# Shaping a minibinder for an Hpt domain

An asparagine stands out on this target, an Hpt domain-containing protein from Cellvibrionaceae: the second and fourth helices of an 87-residue starting minibinder converge on it. Nearby lies a hydrophobic patch bordered by charged residues.

Target sequence: MNESVDTDTLSMLKEVMEDDFQLLVSTFLDDAQLRIPQLFEEFNAGDGEMLRQTAHSLKGSSSNLGAVRLSELCFQVEHRAKENQLDGLEDVLYQVKAEFDQVRSILEGL

Starting binder: SLIKMLEKLLKKEAVPISADFALLYLIVREAPKLTKEEKEKVKKYFEEFKKELEEFIEKNEDEEENEEFLEQLKDIEELIEKHIDNN

Predicted complex (target, then binder):
Amino acid sequence: MNESVDTDTLSMLKEVMEDDFQLLVSTFLDDAQLRIPQLFEEFNAGDGEMLRQTAHSLKGSSSNLGAVRLSELCFQVEHRAKENQLDGLEDVLYQVKAEFDQVRSILEGL
Amino acid sequence: SLIKMLEKLLKKEAVPISADFALLYLIVREAPKLTKEEKEKVKKYFEEFKKELEEFIEKNEDEEENEEFLEQLKDIEELIEKHIDNN
Repeated sequence: MNESVDTDTLSMLKEVMEDDFQLLVSTFLDDAQLRIPQLFEEFNAGDGEMLRQTAHSLKGSSSNLGAVRLSELCFQVEHRAKENQLDGLEDVLYQVKAEFDQVRSILEGL
Repeated sequence: SLIKMLEKLLKKEAVPISADFALLYLIVREAPKLTKEEKEKVKKYFEEFKKELEEFIEKNEDEEENEEFLEQLKDIEELIEKHIDNN
């Protein structure tokens, strides 16, 4: 089954981290909330290097929290930005935003 | 705070490596808000984490997993140098 988040990873993190899990989650959500508009701004400015850097950072925190689909989308953004291949990338950015909204809903339900 | 959470994670035996990395990625982005003392604590905890992870890698037979860990260590080292060492 293709899921937005790796529920096994999240369950293990929640069990091990106890009260600290909520701080980690809220910190990630706050960071992503700031970075996703930056992706759009950097895309619209044609700033491939900044777009790459912002996507790379979000990919790192996403993958380690088990937000596997969000991480994959961020990788696509990073990879295309690195090659300065911005055509069609706006569709991927909207998928990043939609996936983040779903990840946020899932994480807030924990 | 994130720094106290990192300290706790490094002392626990059963913490997934991904939790340490997730926290490190997030902490280095908070670097402009960190005091000089807090920045030194982040560097100390990262070096301790790095040592333990490198020891794990030496015994771990999954080469793809090891490559991913080493790549992420390099990422965090570069972020620390950029945001913590230079600030």

All structures and outcomes here are computed predictions, and none comes from an experiment. Each variant mutates the template, meaning the best binder design so far.

## 1. Leu2→Arg, Leu9→Pro, Val15→Ile

Binder Leu2, Leu9 and Val15 rest on target Thr27, Met17 and Val16, respectively. What happens when all three change?

The variant is a poorer predicted binder, with no reliable placement on the target. Proline may disrupt the first helix, though its effect is not isolated.

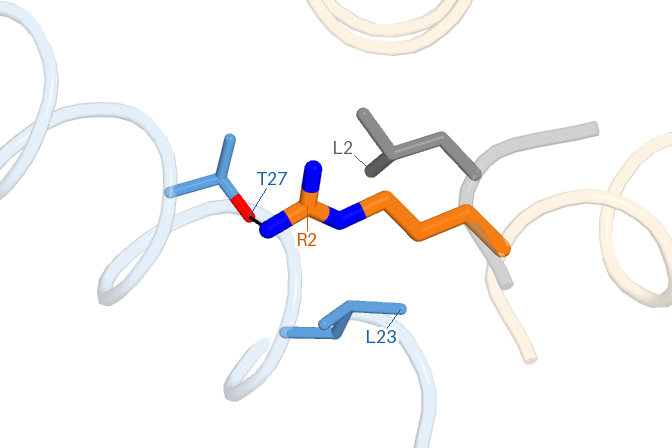
Leu2→Arg near target Leu23 and Thr27, with the old side chain gray, the new one orange and target residues blue. Each close-up shows one of several predicted models, with close polar atoms joined by dashes; only those that persist from model to model count as bonds in the text.

## 2. Pro16→Ala, Ala22→Leu, Leu23→Arg

The binder's loop residue Pro16 covers target Met12, Leu13 and Val16. In its second helix, Ala22 meets target Asn64 and Leu65, while Leu23 grazes target Leu24. How does this combination fare?

It is predicted to diminish binding, and its pose is uncertain. Losing the proline or bringing charge near a hydrophobic surface could be responsible.

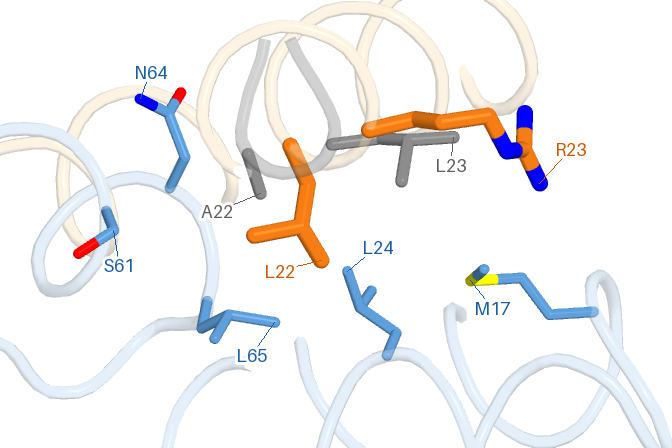
Ala22→Leu and Leu23→Arg, overlaid on the template's pose, with target Met17, Leu24, Ser61, Asn64 and Leu65.

## 3. Leu23→Lys, Gln72→Asn

Binder Leu23 brushes target Leu24, and Gln72, in the binder's fourth helix, hydrogen-bonds to target Asn64. What do lysine and a shorter amide do?

Together they are predicted to be harmful, and no dependable complex emerges. Asparagine may not reach its partner, and lysine may suit its nonpolar neighbor poorly.

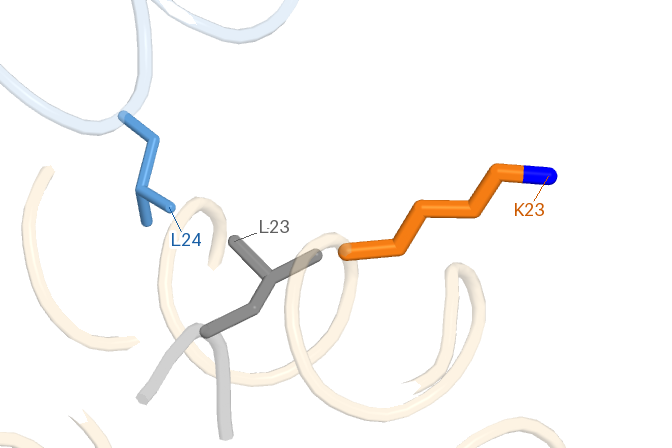
Leu23→Lys, overlaid on the template's pose, beside target Leu24.

## 4. Lys4→Ser, Leu6→Ile, Pro16→Ser, Leu23→Met

Binder Lys4 and Leu6 make no lasting target contact, Pro16 lies on target Met12, Leu13 and Val16, and binder Leu23 skims target Leu24. What follows from replacing them?

Predicted binding diminishes, leaving the new contacts unresolved. One plausible cause is that serine offers neither proline's rigidity nor its nonpolar surface.

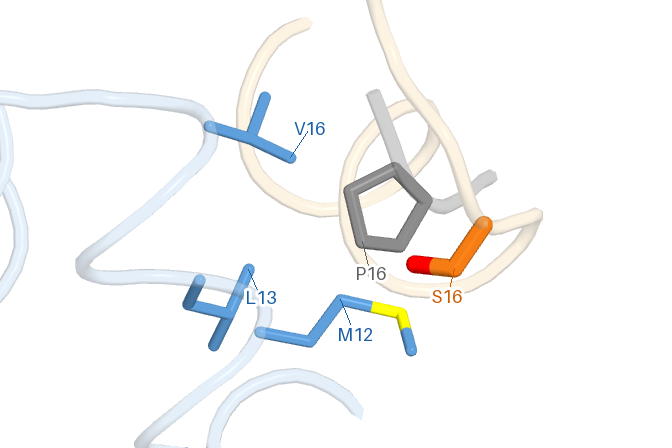
Pro16→Ser with target Met12, Leu13 and Val16.

## 5. Lys8→Glu, Phe21→Leu, Leu23→Gln

Binder Lys8 forms a salt bridge with target Asp20, binder Phe21 leans on target Asn64, and binder Leu23 just reaches target Leu24. Do these mutations help or hurt?

They are predicted to be harmful, and the binder cannot be placed with confidence. Glutamate might repel target Asp20, although the other mutations could also contribute.

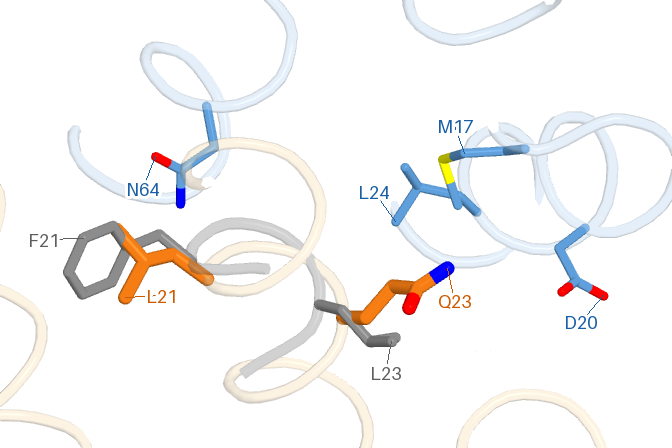
Leu23→Gln and Phe21→Leu with target Met17, Asp20, Leu24 and Asn64.

## 6. Phe21→Tyr

Phe21, in the binder's second helix, sits against target Asn64. Does an added hydroxyl matter?

This mutation alone makes a poorer predicted binder, without a trustworthy pose. The position may accommodate extra polarity badly, but there are no contacts to confirm that.

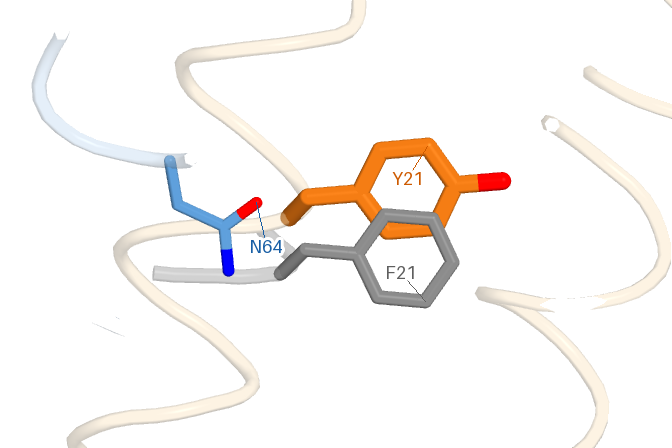
Phe21→Tyr beside target Asn64.

## 7. Arg29→His

Arg29, in the binder's second helix, forms a salt bridge with target Asp31 and lies against the similarly charged target Arg35. How does histidine compare?

It is predicted to boost binding and enters the template. His29 nestles against target Arg35 and Ser57, hydrogen-bonding to both. A mostly neutral ring probably relieves enough repulsion to outweigh the lost salt bridge.

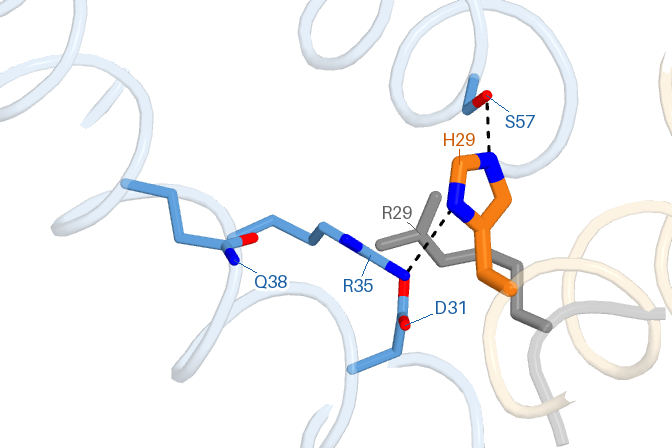
Arg29→His with target Asp31, Arg35, Gln38 and Ser57.

## 8. Val15→Tyr, Asp75→Leu

In this template, binder Val15 only grazes target Val16, and binder Asp75 hydrogen-bonds to target His56. What do bulkier replacements bring?

The pair is predicted to diminish binding. Tyr15 contacts target Val16 and Met17, and binder Leu75 touches target His56, but the hydrogen bond disappears and binder Pro16 leaves target Leu13. The added packing apparently fails to repay those losses.

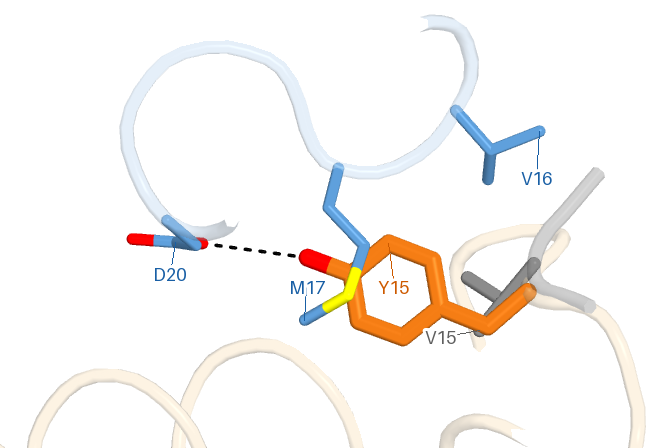
Val15→Tyr with target Val16, Met17 and Asp20.

## 9. Pro16→Phe

Binder Pro16 spans target Met12, Leu13 and Val16. How does an aromatic ring suit this hydrophobic patch?

The mutation is predicted to be harmful. Phe16 keeps only target Val16. Despite some new contacts elsewhere, binder Met5 loses target Leu24 and binder Ala22 loses target Leu65, suggesting that the larger residue shifts the interface.

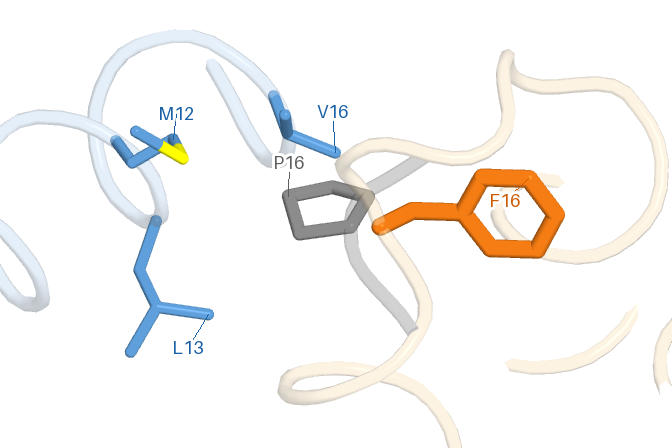
Pro16→Phe with target Met12, Leu13 and Val16.

## 10. Lys8→Thr, Pro16→Tyr, Phe21→Gln

Binder Lys8 pairs with target Asp20, binder Pro16 occupies the patch around target Met12, and binder Phe21 meets target Asn64. What if all three become neutral, polar residues?

The result is a far poorer predicted binder with no credible docking position. Removing a salt bridge while altering two packing residues may compound the damage.

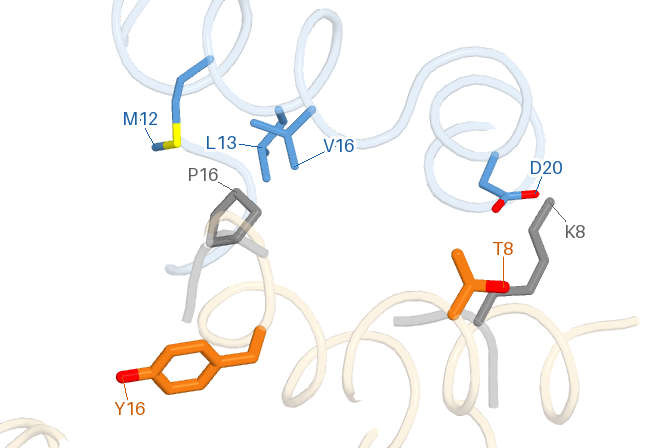
Pro16→Tyr and Lys8→Thr, overlaid on the template's pose, with target Met12, Leu13, Val16 and Asp20.

## 11. Ser18→Pro, Ala22→Leu, Leu23→Val, Leu79→Glu

Binder Ser18 hydrogen-bonds to the backbone of target Asn64. Binder Ala22 and Leu23 touch target Leu65 and Leu24, respectively, while binder Leu79 has no steady target partner. Where does this set lead?

It is predicted to boost binding greatly, and all four mutations join the template. Leu22 reaches target Leu24, Ser61, Asn64 and Leu65. Binder Pro18 meets target Met12, Val23 lightly touches target Met17 and Leu24, and binder Glu79 stays off the interface. Binder His29 trades its hydrogen bond with target Ser57 for one with Asp31.

Leu22 plausibly fills space that alanine leaves empty, but no mutation can be credited alone. It also appears in variant 2, so its surroundings seem to matter.

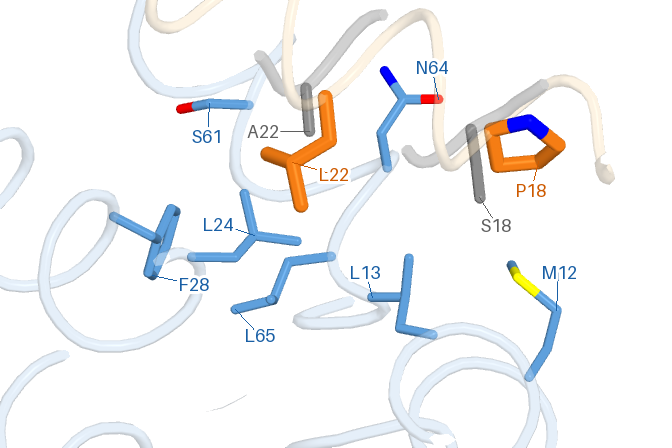
Ala22→Leu and Ser18→Pro with target Met12, Leu13, Leu24, Phe28, Ser61, Asn64 and Leu65.

## 12. Pro16→Arg

Binder Pro16 now rests on target Met12 and Val16. What does arginine do here?

Predicted binding diminishes sharply, and the binder's placement becomes uncertain. A long, charged side chain probably mismatches this nonpolar patch, and the loop may also loosen.

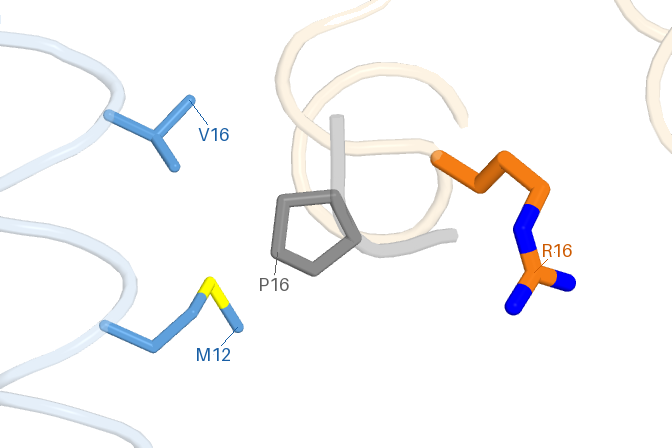
Pro16→Arg, overlaid on the template's pose, with target Met12 and Val16.

## 13. Ile17→Pro, Val28→Leu, Phe69→Trp

Ile17 and Val28 in the binder's second helix and Phe69 in its fourth make no sustained target contact. Can mutating them matter?

This variant is a better predicted binder and becomes the template. The new residues also stay off the target. Binder Val15 settles on target Val16 as binder Pro16 leaves it, and binder Leu22 loses target Asn64. These contacts do not explain the gain, which might arise within the binder's fold.

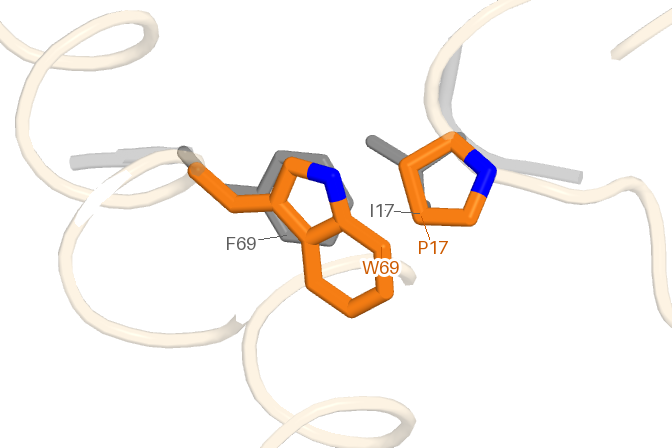
Ile17→Pro and Phe69→Trp, with no target residue close enough to draw.

## 14. Lys8→Arg, Ala19→Ile, Val23→Leu

Binder Lys8 bridges to target Asp20. Binder Ala19 skims target Met12, Leu13 and Val16, as binder Val23 does target Met17 and Leu24. How do larger side chains fare?

They are predicted to be very harmful. Arg8 keeps the salt bridge, and Ile19 presses on target Met12, Leu13, Val16 and Met17. Binder Leu23 only brushes target Leu24, while binder Lys12 loses target Val16. Extra bulk at position 19 may crowd the interface.

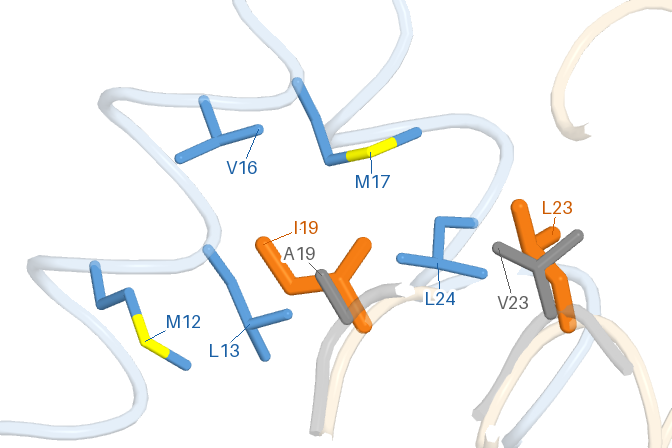
Ala19→Ile and Val23→Leu with target Met12, Leu13, Val16, Met17 and Leu24.

## 15. Lys12→Phe, Pro16→Val, Ala19→Trp, Phe21→Ser

Binder Lys12 touches target Val16 and pairs with target Glu18. Binder Pro16 meets target Met12, Ala19 grazes the same patch, and binder Phe21 lies on target Asn64. What does this combination yield?

It yields a much poorer predicted binder. Phe12 retains target Val16 without the salt bridge, and binder Trp19 reaches target Thr9, Met12 and Leu13. Binder Val16 has no stable target contact, and Ser21 scarcely meets target Asn64. Lost interactions and crowding at position 19 may both contribute.

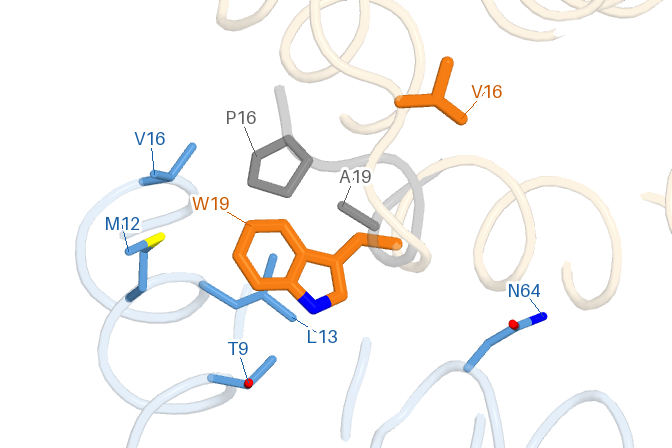
Ala19→Trp and Pro16→Val with target Thr9, Met12, Leu13, Val16 and Asn64.

## 16. Asp20→Phe, Phe56→Leu

Neither Asp20 in the binder's second helix nor Phe56 in its third steadily touches the target. What comes of replacing them?

The pair is predicted to be helpful and is kept. Neither new residue engages the target, while binder Lys12 parts from target Val16 and binder Pro18 from target Met12 and Asn64. The contacts leave the improvement unexplained, though altered internal packing is a possibility.

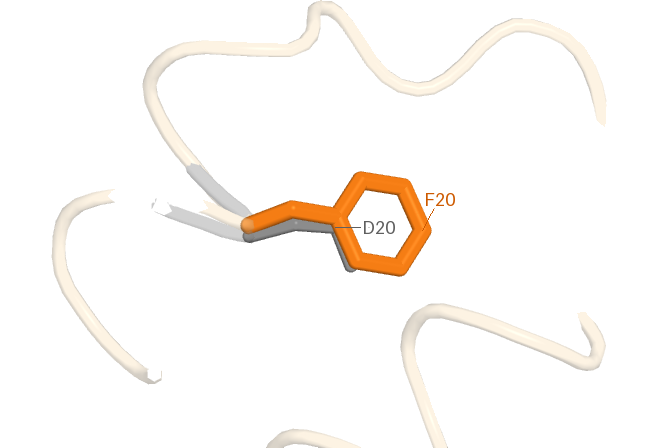
Binder Asp20→Phe, with no target residue close enough to draw.

## What this target wants

Variant 16 is the best overall, a far better predicted binder than the start, with a confidently modelled interface. It carries the mutations of variants 7, 11, 13 and 16.

Final binder: SLIKMLEKLLKKEAVPPPAFFLVLYLILHEAPKLTKEEKEKVKKYFEEFKKELEELIEKNEDEEENEEWLEQLKDIEEEIEKHIDNN

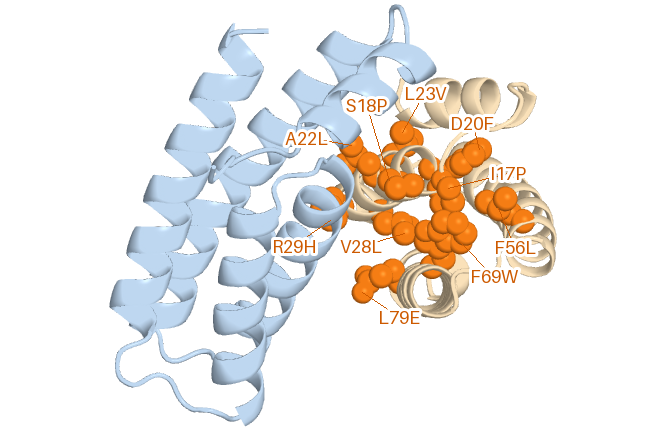
The final complex, with the target pale blue, the binder pale orange and side chains that differ from the start as orange spheres.

The predictions favor a hydrophobic center. Binder Met5 and Leu9 cover target Met17, and binder Leu22 fits among target Leu13, Leu24, Ser61 and Leu65. Binder Tyr25 lies over target Gly60 and Ser61, and binder Leu26 against target Thr27, Phe28 and Asp31, although positions 5, 25 and 26 are never varied.

Around that center, the favored design has polar partners: binder Lys8 and Lys12 for target Asp20 and Glu18, and binder Gln72 and Asp75 for target Asn64 and His56. Beside target Asp31 and Arg35, histidine is preferred to arginine at binder position 29.

The predictions also favor keeping the binder's Pro16 and Phe21, since every variant replacing either fares worse, including single mutations. Evidence from combined mutations, which is less certain, argues against bulk at position 19, charge at position 23 and loss of the lysine salt bridges. Positions away from the interface deserve attention too, whereas extra contact alone does not ensure better predicted binding.